# Substitutions in a minibinder against a HipA N-terminal domain-containing protein

The target is a HipA N-terminal domain-containing protein from Bacteroidota.

Target sequence: MMFKNIFYRFLKNEEQEDLYIPESSDTFFALFYKDLIIGKLSVKNGVWEFRYSESFKNQDIVQKIIDFPDTEKIYISDKLWPFFAHRIPGLAQPSVKKIIEEENIDHDNEVDLLKRFGHKSIANPFELTPELG

Starting binder, 72 residues: SFTGLENLGVDQLHALLDVYVKSDEFYELLNLVAGVIREKHAEFYPDPDDKKWFSDQVDMFVAESKKYAASQ

This is the structural model for those sequences.
Amino acid sequence: MMFKNIFYRFLKNEEQEDLYIPESSDTFFALFYKDLIIGKLSVKNGVWEFRYSESFKNQDIVQKIIDFPDTEKIYISDKLWPFFAHRIPGLAQPSVKKIIEEENIDHDNEVDLLKRFGHKSIANPFELTPELG
Amino acid sequence: SFTGLENLGVDQLHALLDVYVKSDEFYELLNLVAGVIREKHAEFYPDPDDKKWFSDQVDMFVAESKKYAASQ
């Protein structure tokens, strides 16, 4: 448990516990490996939900995600799971800080940060794409 | 001897380190994983300022991981 926090510190925003989720934000993401949809992530009223797709169940090339060991479960949490949270880079990183300043991004808004920075990650080959409403 | 670590994702590297945290081989594995993570980050963020910043982050991670393992 504690080692997990040490390991991901260099990937994660140290101010992550200070991030907030806007109350009015209903936001949806699809998680992909290449052309294969793996699952869907959403946030509504401050609550995150993740579930695997049926397409994921019909293949054995991509293994299940460590944070989500049960492919039939709907995962619900008021905190973003490490798999997704660690896609938000350290906000002090020079190139990230420049983007935040130039684009006037709300660096306290977890959903906006995930939308802007979470598409790709050095932690895994999955791509997280906001879904258009 | 640890081979092929560069082919693992960071989440898999974490899982491997966690398995070995009480092992005599932990420090060797830790140093190898740190090197792989530096290379993955440098490919992802090629800006030299990012490379310097991230190298400092990895150094802190290695130091803290050694302290954690010593307390186990």

Every structure and effect described here is computed, and none has been confirmed by experiment.

## F54D

How does F54D change affinity for the target?

Prediction: It probably lowers it sharply. In the incumbent (the best design so far), F54 in binder helix 4 rests against target F10. With aspartate, no reliable complex emerges, perhaps because a charge replaces a ring on a hydrophobic surface. The starting design remains the incumbent.

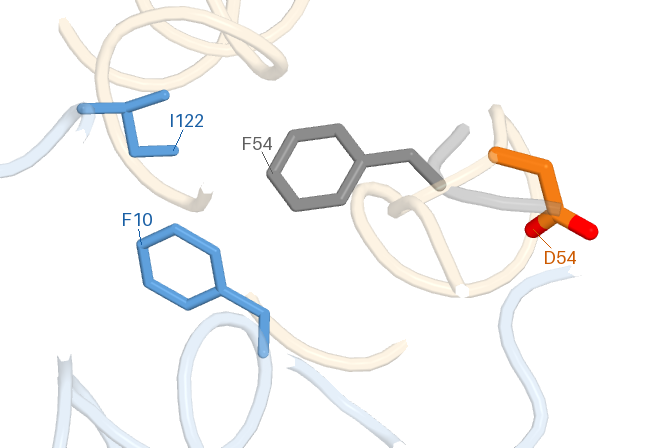
F54D overlaid on the incumbent's pose near target F10 and I122, with the old side chain gray, the new one orange and target residues blue. In every panel, a dashed line is a polar contact in that particular model; only those that persist from model to model count as bonds in the text.

## Y45R

Is Y45R expected to increase affinity?

Prediction: No; a decrease is expected. The binder's loop tyrosine lies against target Q93, whereas arginine meets target P89. Binder helix 2 also loses contacts with target F7 and Y8, which a new contact between binder V58 and target F10 apparently cannot offset.

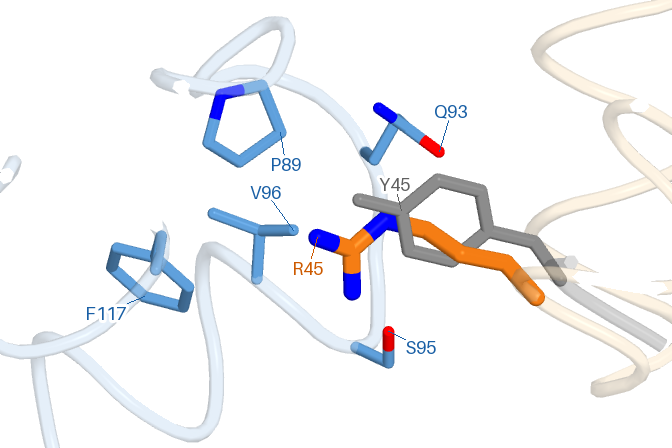
Y45R with target P89, Q93, S95, V96 and F117.

## D49G and F61P

Could D49G with F61P cost the binder some of its grip?

Prediction: Yes, the grip loosens greatly. In binder helix 4, D49 touches target P94, and F61 covers target I6, F7 and F10. The variant cannot be placed with confidence. Glycine and proline both tend to destabilize helices, so either could be responsible.

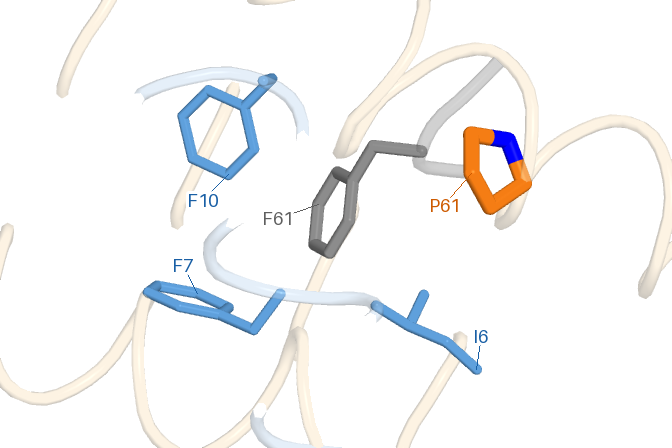
F61P overlaid on the incumbent's pose near target I6, F7 and F10.

## V10M and D11N

How do V10M and D11N change affinity?

Prediction: They probably lower it. In binder helix 2, V10 contacts target F7 and A123 and forms a backbone hydrogen bond with A123; methionine keeps only F7. Binder position 11 switches its hydrogen bond from target Y8 to K4. The pose shifts and binder H41 loses its bond to target Q93, suggesting a disturbance well beyond the substituted pair.

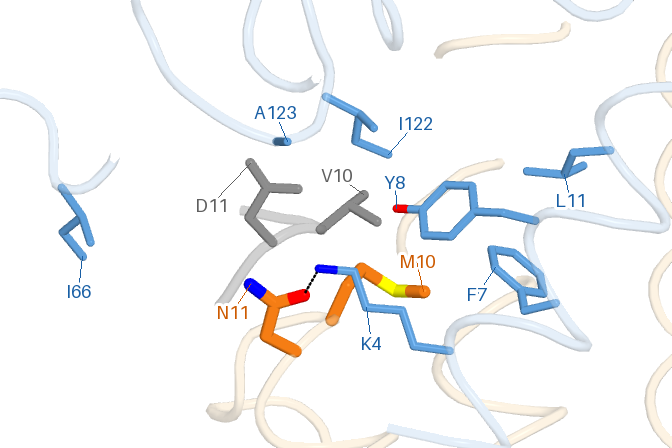
V10M and D11N with target K4, F7, Y8, I122 and A123.

## F44W and Y45F

Are F44W and Y45F expected to increase affinity?

Prediction: No; a decrease is expected. F44, in binder helix 3, lies along target K120, S121 and I122, but tryptophan retains only I122. Binder F45 still meets target Q93. The larger ring at 44 may fit poorly, though the missing hydroxyl at 45 could also matter.

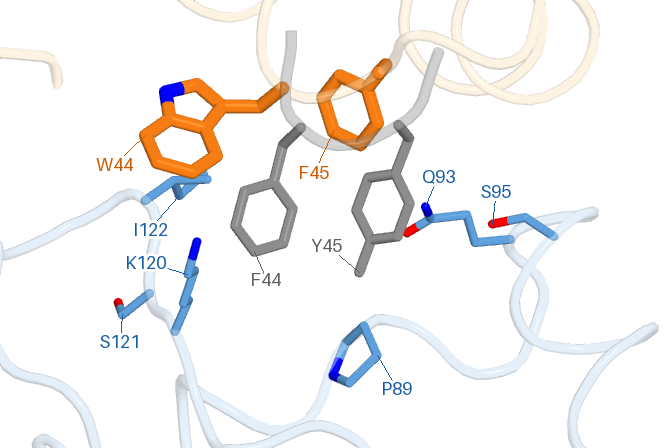
F44W and Y45F with target Q93, K120, S121 and I122.

## F61Y

Could F61Y weaken the binder's grip?

Prediction: Yes, considerably. Adding just a hydroxyl to the binder ring that covers target I6, F7 and F10 leaves no dependable binding arrangement. This hydrophobic patch may lack room or a hydrogen-bonding partner for it.

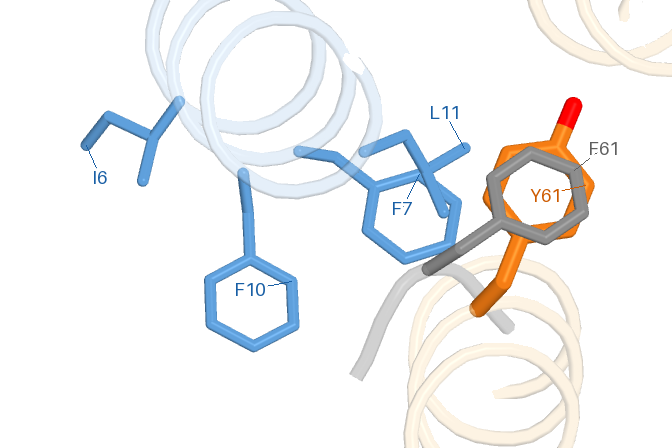
F61Y with target I6, F7, F10 and L11.

## K40R and D50H

How do K40R and D50H change affinity?

Prediction: They probably lower it steeply. K40, in binder helix 3, only grazes target I122. D50, in binder helix 4, sits against target Q93 and S95, hydrogen bonding to the serine's side chain and backbone. The variant's placement is uncertain, and D50 has more to lose, but this pair cannot establish the cause.

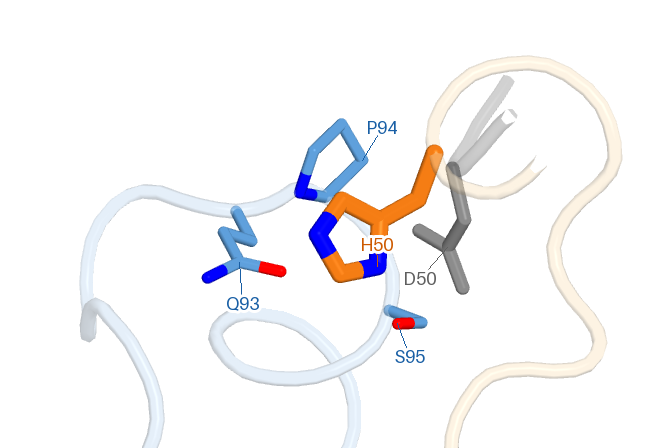
D50H with target Q93, P94 and S95.

## D50M and E64L

Are D50M and E64L expected to increase affinity?

Prediction: No; a large decrease is expected. Methionine cannot reproduce binder D50's hydrogen bonds to target S95, and leucine cannot maintain the salt bridge from E64, farther along helix 4, to target R9. No convincing complex forms, and either loss might contribute.

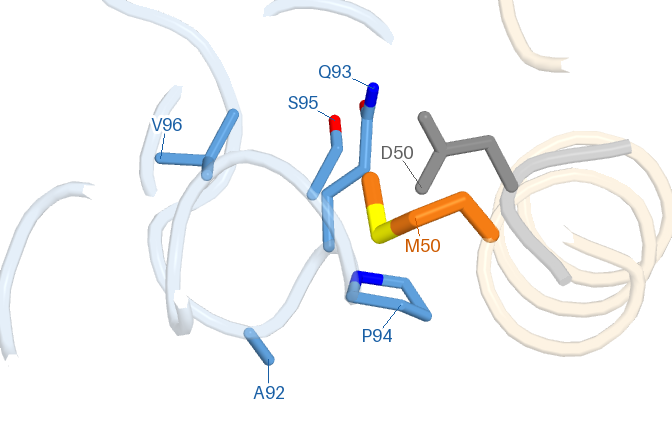
D50M overlaid on the incumbent's pose near target Q93, P94 and S95.

## D50H

Could D50H alone cost the binder some grip?

Prediction: Yes, much of it. This substitution is enough to leave the binder without a trustworthy placement, even with K40 intact. A compact carboxylate seems suited to accepting hydrogen bonds from both the hydroxyl and backbone of target S95, a geometry histidine is unlikely to match.

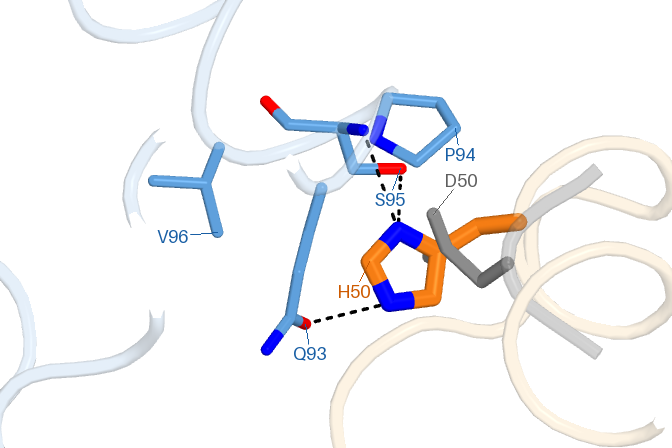
D50H with target Q93, P94, S95 and V96.

## D18S and D50Q

How do D18S and D50Q change affinity?

Prediction: They probably reduce it greatly. D18, in binder helix 2, merely brushes target F3. Glutamine at binder position 50 can hydrogen bond but is longer than aspartate and neutral. The complex is again uncertain, consistent with target S95 preferring aspartate, although D18S may contribute.

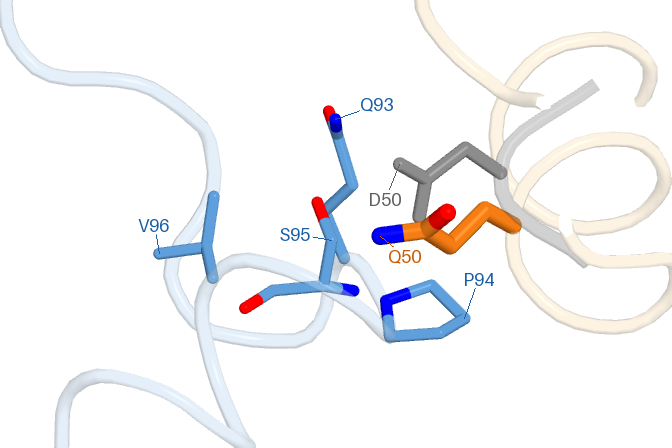
D50Q overlaid on the incumbent's pose near target Q93, P94, S95 and V96.

## E25D and F44I

Are E25D and F44I expected to increase affinity?

Prediction: Yes, a large increase is expected. Position 25, in binder helix 3, has no consistent target contact before or after. Isoleucine at 44 preserves the contacts with target K120, S121 and I122, while binder Y45 gains target P89 and binder E64 gains target I6. A smaller side chain may let the binder settle better, though neither substitution is tested alone. This design becomes the incumbent.

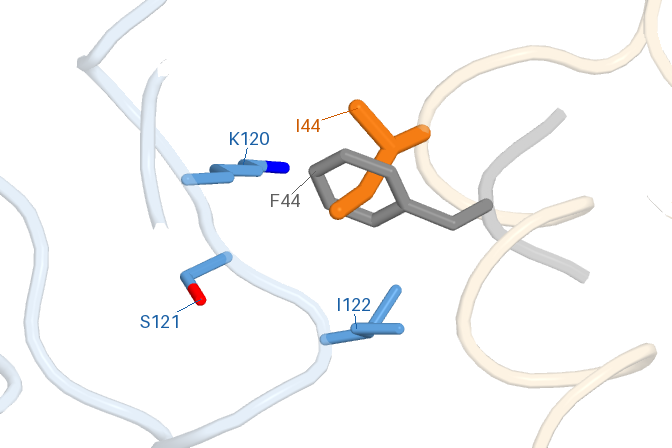
F44I with target K120, S121 and I122.

## H14Y and Y45L

Could H14Y with Y45L loosen the binder's grip?

Prediction: Yes, markedly. Tyrosine at 14, in binder helix 2, keeps target F3, K4 and F7 but loses Y8, as does binder D11. Binder Y45 rests against target P89, Q93 and V96, whereas leucine only skims that loop and helix. The thinner contact at 45 is a plausible cause, but the effects are not separated.

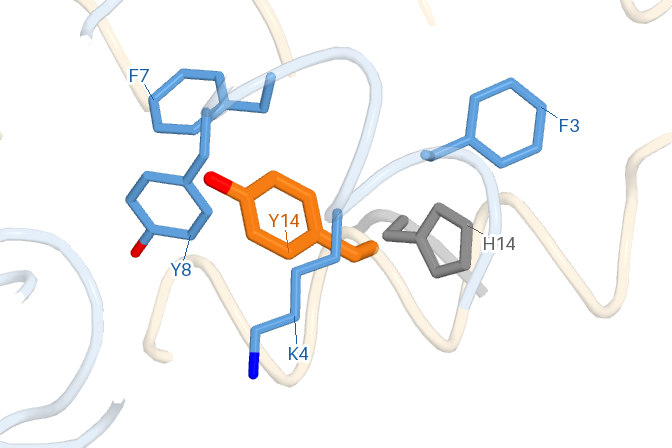
H14Y with target F3, K4, F7 and Y8.

## D50G and Q57M

How do D50G and Q57M change affinity?

Prediction: They probably lower it drastically. Glycine removes the binder side chain that bonds to target S95, while Q57, also in helix 4, has only slight contact with target F10 to lose. No credible complex results. This matches every other replacement of D50 and says little about methionine at 57.

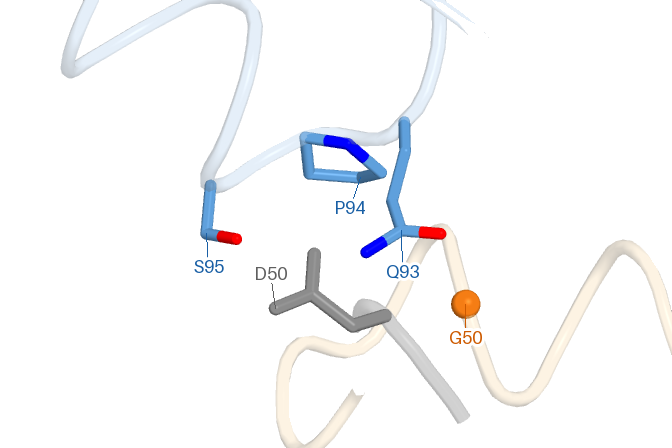
D50G overlaid on the incumbent's pose near target Q93, P94 and S95.

## L17Y and W53N

Are L17Y and W53N expected to increase affinity?

Prediction: No; a decrease is expected. L17, in binder helix 2, touches target F3 and F7, but tyrosine keeps only F3. W53, in binder helix 4, spans target G90, A92, Q93 and P94, while asparagine reaches only P94. Both sites lose coverage, so either could explain the decline.

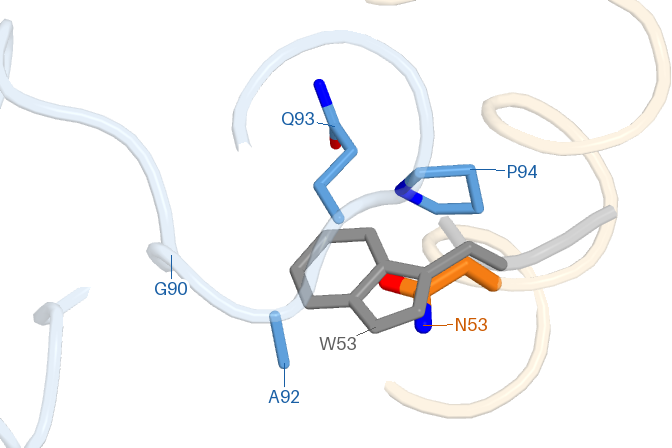
W53N with target G90, A92, Q93 and P94.

## G9P and H14F

Could G9P with H14F cost the binder some grip?

Prediction: No, the grip tightens. The binder's loop glycine hardly reaches target A123, whereas proline settles against target P125 and may stiffen the loop. Phenylalanine at 14 retains target F3, K4 and F7, plausibly suiting these mostly aromatic neighbors, and binder D18 gains a hydrogen bond to target F3's backbone.

Target Y8 loses binder positions 11 and 14, as in the H14Y design, so those contacts seem dispensable. The substitutions share the credit, and both enter the new incumbent.

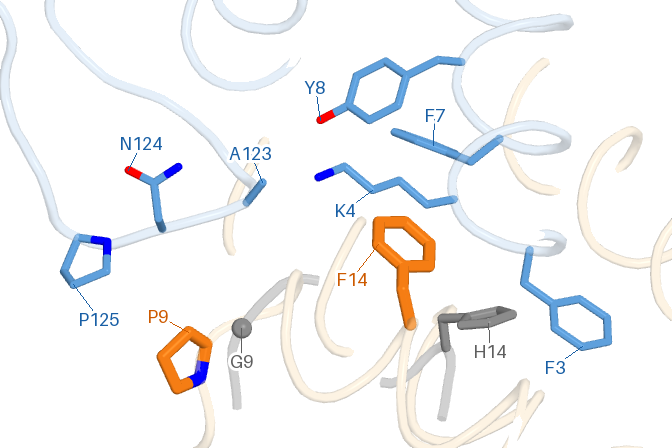
G9P and H14F with target F3, K4, F7, Y8, A123 and P125.

## Q57V

How does Q57V change affinity?

Prediction: It probably raises it. Binder Q57 now touches target L11; valine engages both L11 and F10, offering a nonpolar surface that likely suits them better. Binder D47 and D49 also gain salt bridges to target K98, although several contacts disappear, including binder D18's bond to target F3. Q57V joins the incumbent.

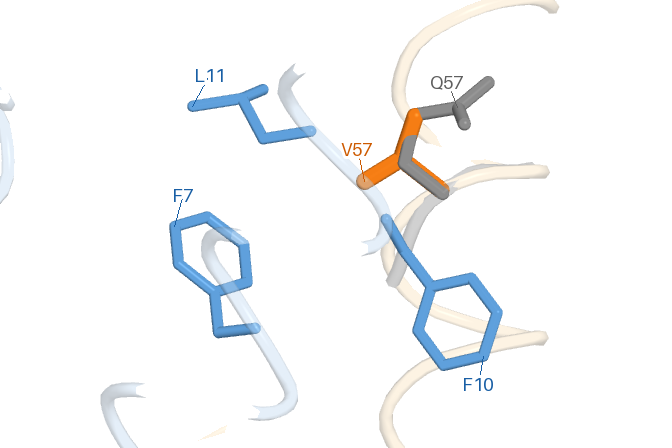
Q57V with target F7, F10 and L11.

## W53N

Is W53N alone expected to increase affinity?

Prediction: No; a decrease is expected. Binder W53 here reaches target L11, A92, Q93 and P94. Asparagine keeps only Q93 and P94, and the salt bridges to target K98 vanish. The broad ring appears useful for linking the target's hydrophobic helix to the neighboring loop. The incumbent stands.

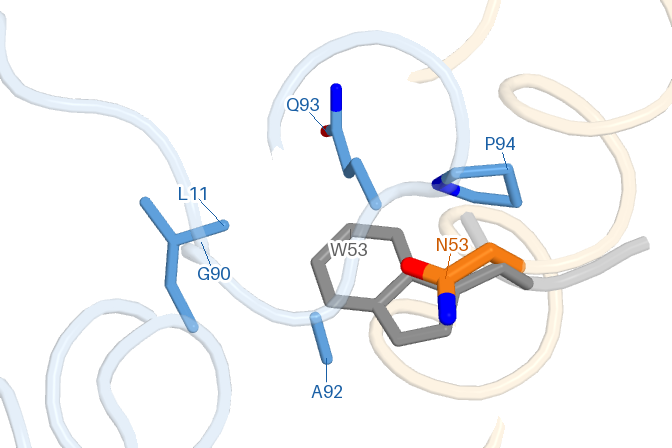
W53N with target L11, G90, A92, Q93 and P94.

## The resulting binder

The best design carries G9P, H14F, E25D, F44I and Q57V. It is predicted to bind far better than the starting design, with a confidently modelled interface.

Final sequence: SFTGLENLPVDQLFALLDVYVKSDDFYELLNLVAGVIREKHAEIYPDPDDKKWFSDVVDMFVAESKKYAASQ

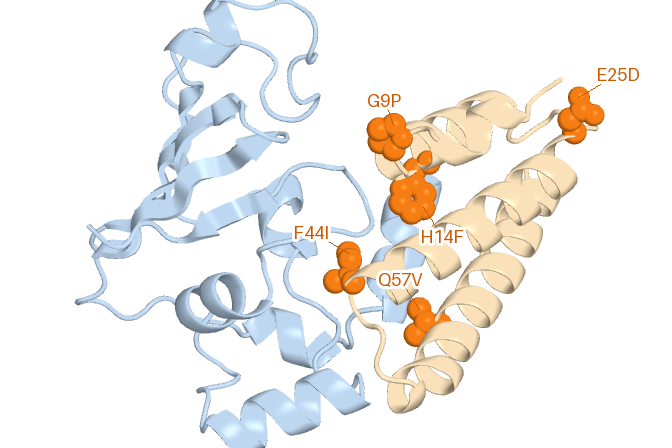
The whole final complex, with the target pale blue, the binder pale orange and side chains that differ from the start as orange spheres.

## What this target wants from a binder

The predictions favor nonpolar coverage of target F3, I6, F7, F10 and L11, supplied by binder F54, F61 and V57, with F14 alongside. They favor aspartate at binder position 50 for hydrogen bonding to target S95, tryptophan at 53 across target A92 to P94, and tyrosine at 45 beside target P89 and Q93.

With less certainty, because the evidence comes from paired substitutions, they favor isoleucine at 44 along target K120 to I122, proline at 9 against target P125, and keeping binder V10's backbone bond to target A123. Binder acids opposite target R9 and K98 add modelled salt bridges.

The predictions argue against a charge at binder position 54, a hydroxyl on the ring at 61, arginine at 45, a small polar residue at 53, and replacing D50.